The target is phosphoglycolate phosphatase from Gammaproteobacteria.

Target sequence: MFKPRAVFFDLDGTLVDSVADMAFAVGKMLSHFDLPAPGIEKVSTWVGNGAQALINRALTNDMHGTADKALFDQAMPLFNRYYHENLALHSALYEHVEQTLQTLKNAGLALACITNKPEQFTEVLLENINIAQYFSLVVSGDTLPTKKPHPGPLLHAAQEFGVHIDECLMVGDSKSDIEAAKKAGCPVVALSYGYNHGENIRLHTPDITIDSLKDLPPLLSI

Starting minibinder, 66 residues: EDFILEYIKYLFDDDFDDDDFDDDARFLVWAAKRNGYDEDDFKKLLKEYGGFTDDDIEFLLSFFRR

Predicted structure:
Amino acid sequence: MFKPRAVFFDLDGTLVDSVADMAFAVGKMLSHFDLPAPGIEKVSTWVGNGAQALINRALTNDMHGTADKALFDQAMPLFNRYYHENLALHSALYEHVEQTLQTLKNAGLALACITNKPEQFTEVLLENINIAQYFSLVVSGDTLPTKKPHPGPLLHAAQEFGVHIDECLMVGDSKSDIEAAKKAGCPVVALSYGYNHGENIRLHTPDITIDSLKDLPPLLSI
Amino acid sequence: EDFILEYIKYLFDDDFDDDDFDDDARFLVWAAKRNGYDEDDFKKLLKEYGGFTDDDIEFLLSFFRR
Repeated sequence: MFKPRAVFFDLDGTLVDSVADMAFAVGKMLSHFDLPAPGIEKVSTWVGNGAQALINRALTNDMHGTADKALFDQAMPLFNRYYHENLALHSALYEHVEQTLQTLKNAGLALACITNKPEQFTEVLLENINIAQYFSLVVSGDTLPTKKPHPGPLLHAAQEFGVHIDECLMVGDSKSDIEAAKKAGCPVVALSYGYNHGENIRLHTPDITIDSLKDLPPLLSI
Repeated sequence: EDFILEYIKYLFDDDFDDDDFDDDARFLVWAAKRNGYDEDDFKKLLKEYGGFTDDDIEFLLSFFRR
């Protein structure tokens, strides 16, 4: 039983099934360099560590790759353009997401979105999918000098809400969420359905794993 | 009251992966500057924590000066 005063949500793979739009933009970017599109399943294993990591992985076809700087500098604006032009075209909320956000807000909890996604895309996505109103704080991948798995975004959000980090709950779908929460001293609930680089999220030892956000409110003392 | 000291504790009190030290420094300095600390205030706070070597303090101050 968790007793949070604030709940922090990851975006991609937690609230929004967004990989189709990212995979389209990756494919268009790669075609400029005569490289084959990797497909949606491959791209889903690369998502979660911010746009620079995604672009580097796509350019090198390697989870651990770093592209030549000249190539990266050409690719980044192409990815940003293609993704911006098609933002939210095929992105949709996972089941029960909005109902859960409404339940938590009605219970008086402070809600934040904490994502490694760049601010320019995060803001537009939240508006287009119509959940921006639930969050009184959004921490994007470029809001702070550090991003998940660094604990900074979670520590910052707790401070902005005026609560201790142990009164917060992180909800995410990847090892970056779990690592950030553990380093911050924040409890963490993991979702089994998101993007975790092709690995089982339970291997990263969250406090609890659930299969749907409808199962989140029963875990809270609200 | 002094939440920057709390951040120092969260980042540095436990056995932690030293690979994150640059990121810890960037975040800590960012938070301090955002909350009105000047370099002298920040140095006093780093000394108050008591867990840093003189080299650690100078390294953190180098991020503050950037």

All structures and outcomes here are computed rather than measured, so read every effect on binding as a prediction.

The first step changes binder Tyr10 to Val, and the mutant is predicted to bind the target more avidly than the starting design. From helix 1, the tyrosine lies against target Leu155 and Ile165. Valine keeps Leu155 and trades Ile165 for Ala184, which suggests that a compact, branched side chain fits this nonpolar patch better than a large ring with a hydroxyl. The Val10 design becomes the parent, the best design so far and the one on which replacements are made.

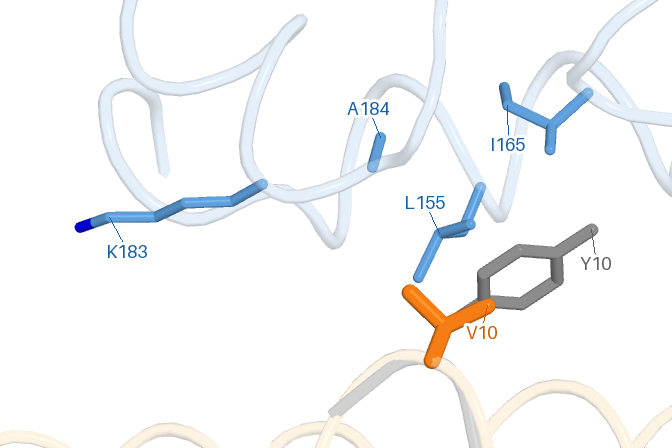
Tyr10 to Val beside target Leu155, Ile165, Lys183 and Ala184, with the old side chain gray, the new one orange and target residues blue. Only one of the repeated predictions is pictured each time, with dashes for its possible hydrogen bonds; some don't hold up in repeat predictions, and the text doesn't count them.

Changing Phe27 to Gln in binder helix 2 severely compromises predicted affinity. The phenyl ring rests on target Leu144, His150, Gly152 and Leu155. Glutamine stays with His150 and Gly152 and hydrogen bonds to target Thr146, but leaves both leucines. Elsewhere, binder Tyr7 loses its hydrogen bond to the Leu155 backbone and binder Arg26 leaves target Pro145, while binder Arg34 and Asn35 pick up contacts. The likely problem is that a polar amide cannot replace the ring's broad hydrophobic face. Phe27 stays.

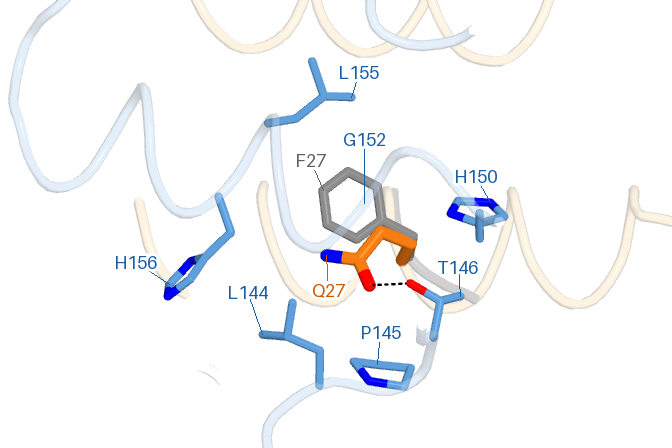
Phe27 to Gln, with target residues including Leu144, Thr146, His150, Gly152 and Leu155.

With Asp24 to Asn and Arg34 to His, both in binder helix 2, the modeled interaction gains strength over the parent. Asn24 hydrogen bonds to target His150 as the aspartate does. His34 gives up the arginine's salt bridge with target Glu160 and only grazes that residue and His156, and binder Phe27 loses target Leu144. These contacts do not explain the gain, and neither replacement can be credited alone. Both join Val10 in the new parent.

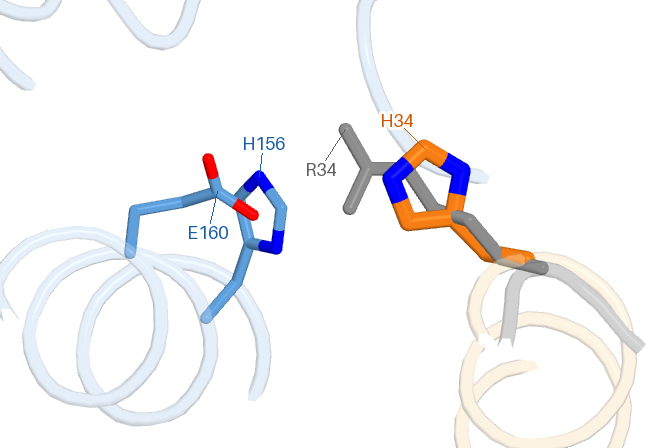
Arg34 to His, with target His156 and Glu160.

When binder Arg66 changes to Gln, predicted engagement of the target persists about unchanged. This residue ends the chain in a loop, and neither side chain makes a lasting contact with the target, so its charge probably matters little. Binder Phe27 regains target Leu144 without evident benefit. The parent keeps Arg66.

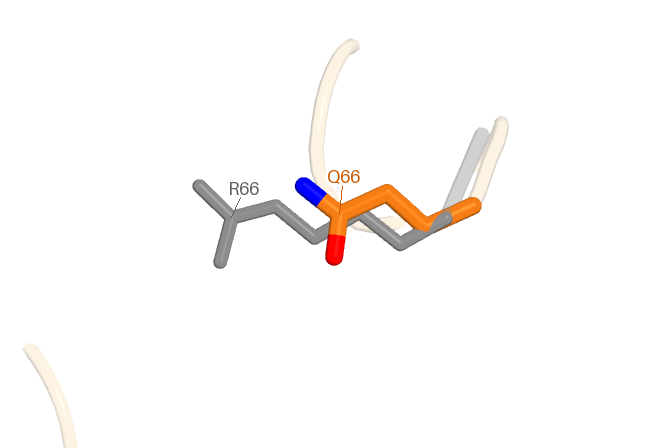
Arg66 to Gln, with no target residue near enough to draw.

The thing to know about binder Leu45 to Val is that it leaves the predicted interaction essentially alone. The position is in helix 3, where neither leucine nor valine holds a contact with the target. The shorter hydrophobic side chain seems to be tolerated, but it is not carried forward.

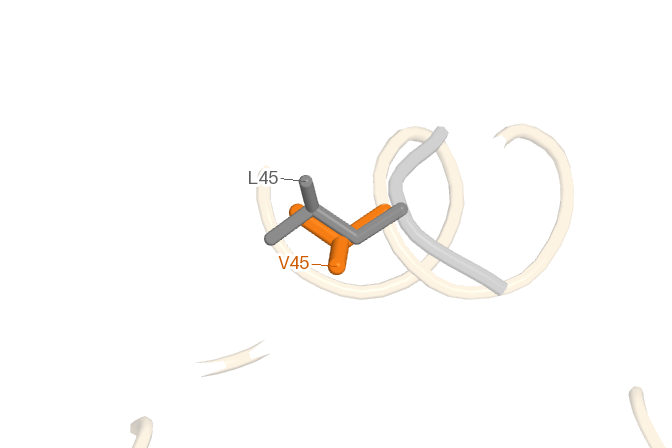
Leu45 to Val, with no target residue within drawing distance.

The Arg26 to Lys mutant is expected to bind the target much as the parent does. Both side chains reach from binder helix 2 to lie against target Pro145. Each offers a long aliphatic stem with a positive tip, and the proline ring presumably accepts either stem. Arg26 remains.

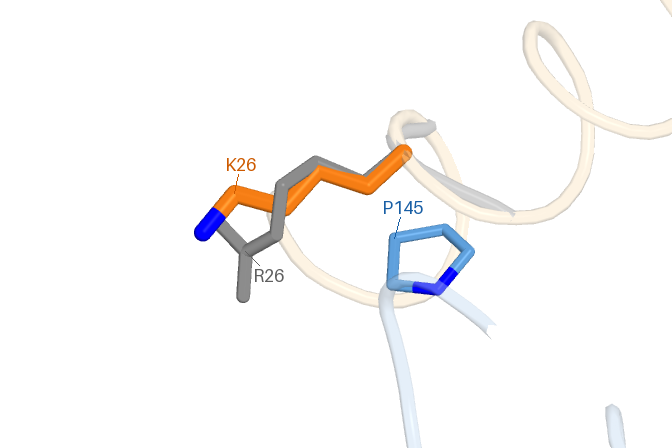
Arg26 to Lys, next to target Pro145.

Pairing Asn24 to Lys with His34 to Lys in the binder compromises predicted affinity. Lys24 only brushes target His150, where asparagine makes a hydrogen bond. Lys34 is as marginal at target His156 and Glu160 as the histidine is, and binder Phe27 recovers target Leu144. The missing hydrogen bond is a plausible cause, although the step does not separate it from the effects of added positive charge at either site. Neither lysine is kept.

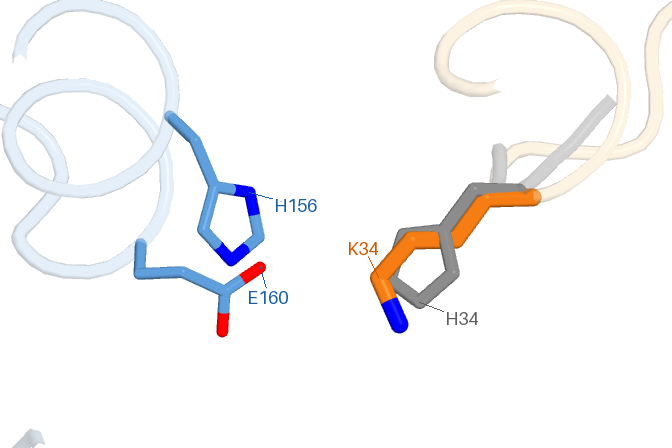
His34 to Lys, with target His156 and Glu160.

With binder Glu1 to Met and Phe3 to Tyr, the computed interaction keeps roughly the strength of the parent. Met1, in the opening loop, reaches target His164, whereas the glutamate has no settled partner. Tyr3 in helix 1 retains the phenylalanine's contact with target Gln159, adds Gly162 and hydrogen bonds to the backbone of Val163. Binder Tyr7 also engages Gln159, and binder Phe27 meets target His156. The wider footprint brings no clear return, perhaps because the new polar contacts merely replace ones with water. The parent stands.

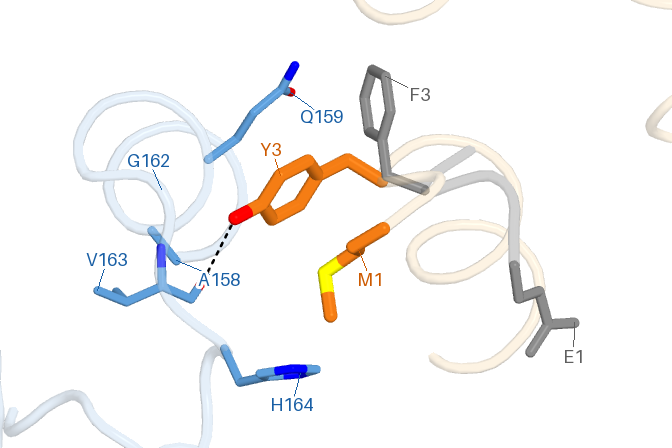
Phe3 to Tyr and Glu1 to Met, with target Ala158, Gln159, Gly162, Val163 and His164.

On changing binder Tyr7 to Val and Asn24 to Tyr, predicted engagement of the target wanes. Tyr7 in helix 1 both leans on target Leu155 and hydrogen bonds to its backbone, and the short valine does neither. Tyr24 lies against target His150 and Lys183 but lacks the asparagine's hydrogen bond.

The changes spread: binder Asp20 loses its salt bridge with target Lys183, binder Val10 leaves target Ala184, and binder Phe27 leaves Leu155. New contacts from binder Phe3, Leu11 and Asn35 apparently do not compensate. Each replacement removes a hydrogen bond, so either or both could be responsible, and both are dropped.

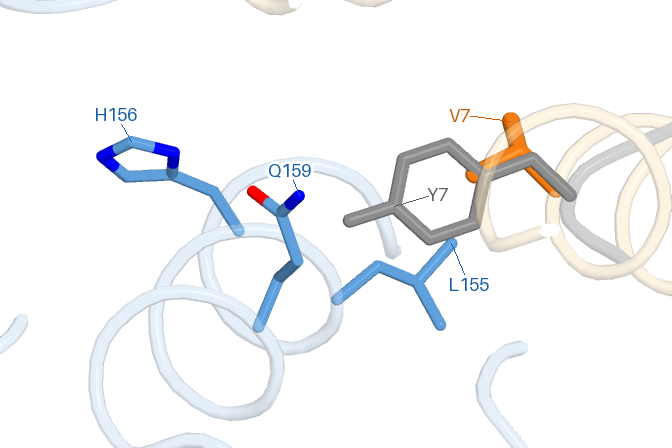
Tyr7 to Val, with target Leu155, His156 and Gln159.

Taken alone, binder Glu1 to Met spares predicted affinity, which stays near that of the parent. This time neither glutamate nor methionine settles on the target. The contact with target His164 seen alongside Tyr3 therefore looks incidental, as might be expected of a loose chain end. Glu1 is retained.

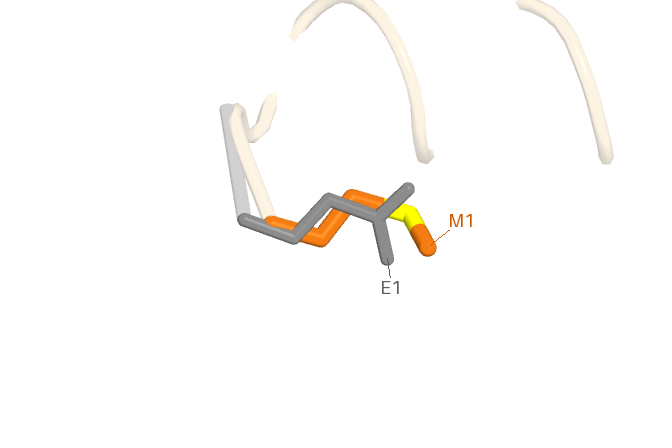
Glu1 to Met, with no target residue close enough to show.

The point about binder Phe3 to Glu together with Phe27 to Asn is that the pair greatly weakens the modeled interaction. Glu3 still meets target Gln159. Asn27 keeps target His150 and hydrogen bonds to Thr146, but lets go of Gly152 and Leu155. The binder also loses the Tyr7 bond to the target backbone and the Asp20 salt bridge, although its His34 and Asn35 gain hydrogen bonds to target Glu160 and Gln159, respectively. The resemblance to the Gln27 variant points to the missing ring, without excluding a cost from Glu3. The parent keeps both phenylalanines.

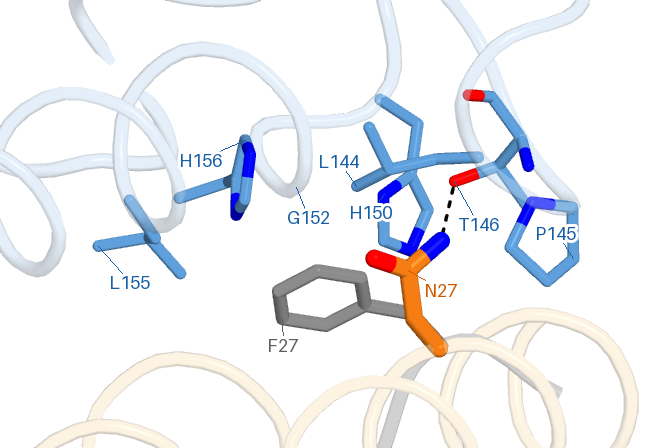
Phe27 to Asn, with target residues including Thr146, His150, Gly152 and Leu155.

The His34 to Asn mutant is predicted to bind about as avidly as the parent. The binder's histidine only skims target His156 and Glu160, and asparagine has no persistent contact at all. This suggests that the imidazole ring contributes little directly to the interface. His34 stays in place.

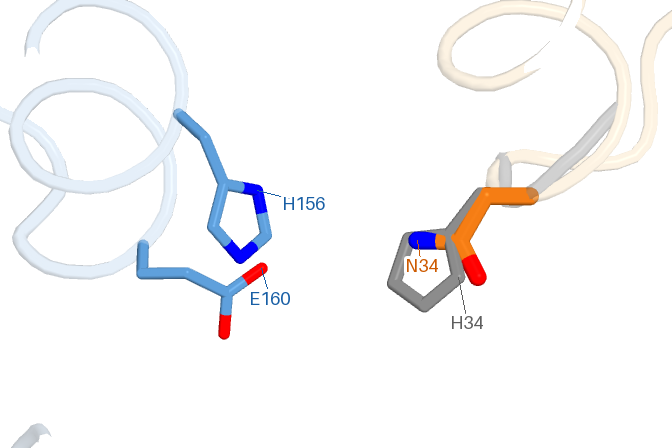
His34 to Asn, with target His156 and Glu160.

Changing binder Phe27 to Tyr compromises computed affinity. The ring still covers target His150, Gly152 and Leu155, and the residue adds hydrogen bonding to the target backbone at Gly152 and His156, so no lost contact explains the result. Burying the hydroxyl may cost more in shed water or strained geometry than the bonding repays. The penalty is smaller than with glutamine, consistent with the ring itself being valuable. Tyrosine is not adopted.

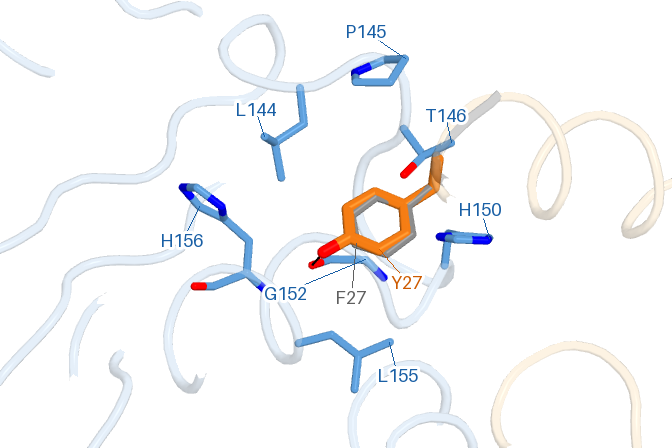
Phe27 to Tyr, with target residues including His150, Gly152, Leu155 and His156.

With binder Phe3 to Arg, the predicted interaction holds at about the parent's strength. Arginine lies along target Gln159 as phenylalanine does, and binder Tyr7 and Asn35 gain hydrogen bonds to the same glutamine. An aromatic ring appears unnecessary against this polar neighbor, but the charged side chain offers no clear advantage, and Phe3 remains.

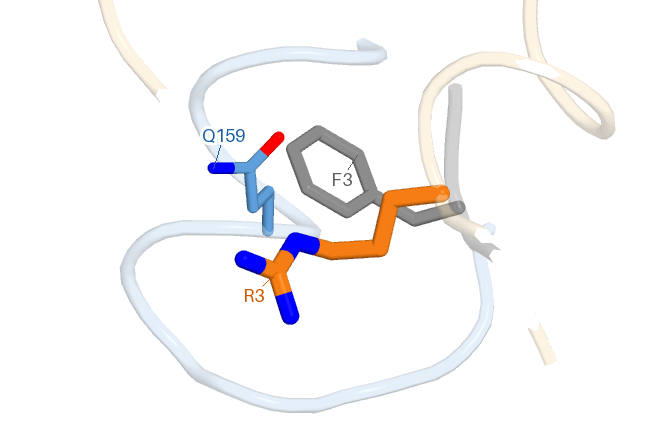
Phe3 to Arg, next to target Gln159.

After binder Glu6 to His and Arg26 to Lys, modeled engagement of the target persists at much the same level. Glu6 in helix 1 has no stable target partner, and histidine comes only fleetingly near target His164 and Ile165. Lys26 touches target Pro145 more lightly than arginine does. Both changes seem too peripheral to matter, and neither is carried forward.

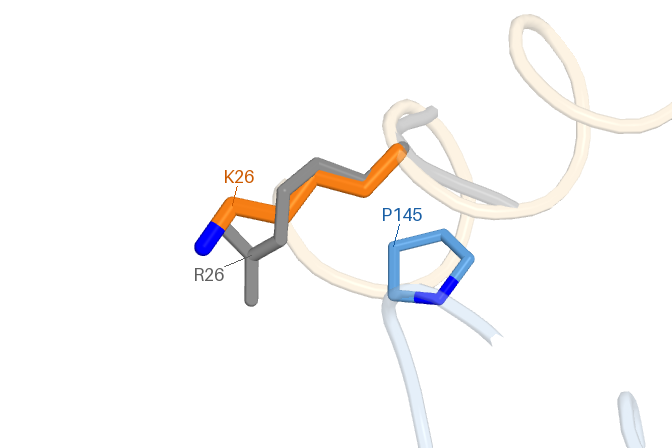
Arg26 to Lys, shown with target Pro145.

What to know about combining binder Arg26 to Lys with Leu45 to Val is that it leaves the predicted interaction much as it is. Lys26 maintains the contact with target Pro145, position 45 stays off the interface, and binder Phe27 regains target Leu144. Replacements that are neutral separately are here neutral together, so the parent is unchanged.

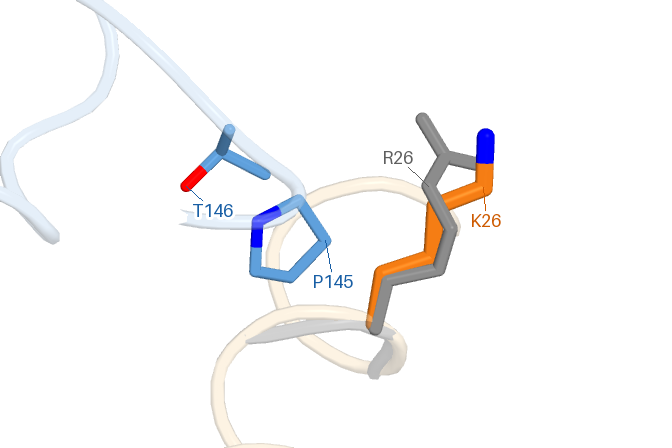
Arg26 to Lys, with target Pro145 and Thr146.

The Asn24 to His mutant is expected to bind the target about as well as the parent. The binder's new histidine preserves the hydrogen bond to target His150, while binder Leu11 and Phe27 pick up target Pro151 and Leu144, respectively. Set beside the Lys24 and Tyr24 variants, this supports the idea that the hydrogen bond matters, though both of those carry a second replacement. Asn24 is kept.

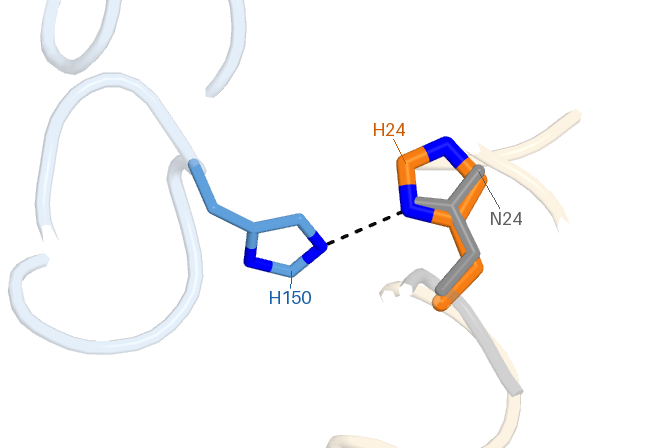
Asn24 to His, next to target His150.

Combining binder Phe3 to Tyr with Val10 to Ala compromises predicted affinity. Tyr3 stays on target Gln159, while Ala10 keeps target Leu155 but no longer reaches Ala184. Added contacts from binder Tyr7 to Gln159 and from binder Phe27 to target His156 do not offset the change. Since Tyr3 is tolerated alongside Met1, the likelier cause is that alanine underfills the patch that valine occupies, although it is not tested alone. Neither replacement is kept.

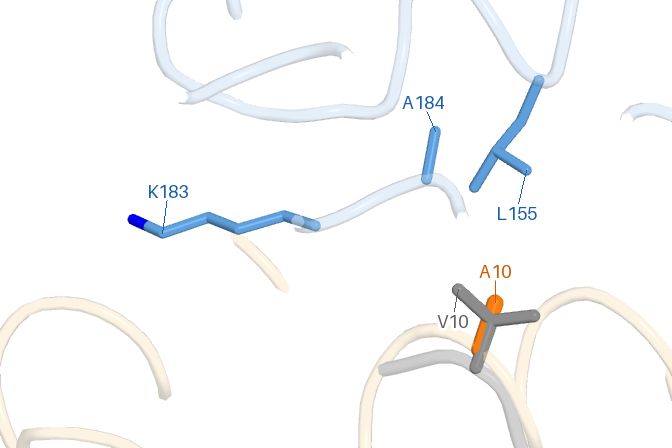
Val10 to Ala, with target Leu155, Lys183 and Ala184.

The best design overall carries Tyr10 to Val, Asp24 to Asn and Arg34 to His. It is predicted to bind far better than the starting design, and its interface is modeled with confidence.

Final sequence: EDFILEYIKVLFDDDFDDDDFDDNARFLVWAAKHNGYDEDDFKKLLKEYGGFTDDDIEFLLSFFRR

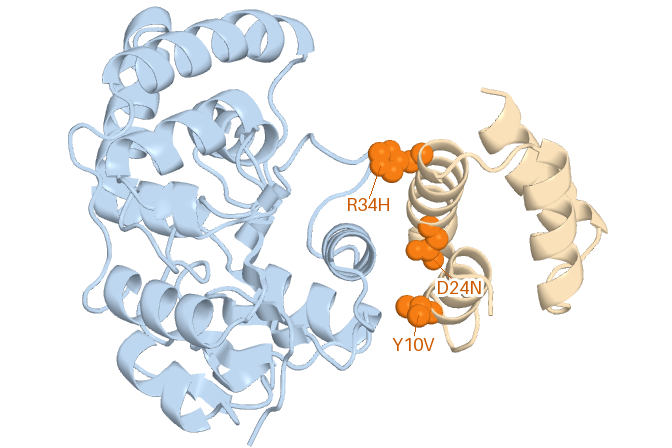
The whole final complex, with the target pale blue, the binder pale orange and the side chains that differ from the start as orange spheres.

The predictions favor a binder that covers the target surface around His150, Gly152 and Leu155 with well-fitted nonpolar side chains from helices 1 and 2. The clearest preference is for phenylalanine at binder position 27. At position 10 they favor valine, which spans target Leu155 and Ala184, over the bulkier tyrosine and probably over the smaller alanine. Binder Tyr7 looks worth keeping for its hold on both the side chain and backbone of Leu155, and position 24 suits asparagine or histidine, each able to hydrogen bond to His150.

Around this center, binder Trp30 rests on target Leu144, Pro145 and His156, binder Asp23 meets target Thr146, and binder Asp20 pairs with target Lys183. None of these is varied, so their importance is untested. There is latitude at binder position 3 for phenylalanine, tyrosine or arginine, at 26 for arginine or lysine, and at 34 for histidine or asparagine, with no apparent need for a salt bridge to target Glu160. The replacements tried at binder positions 1, 6, 45 and 66 make little predicted difference.

Above all, the predictions argue against polar groups at position 27, even a hydroxyl on the ring. More tentatively, they argue against shrinking Tyr7 or Val10 and against side chains at 24 that forfeit the bond to His150. Extra contacts at the edge do not by themselves improve predicted binding, and they do not rescue a poor fit at the center.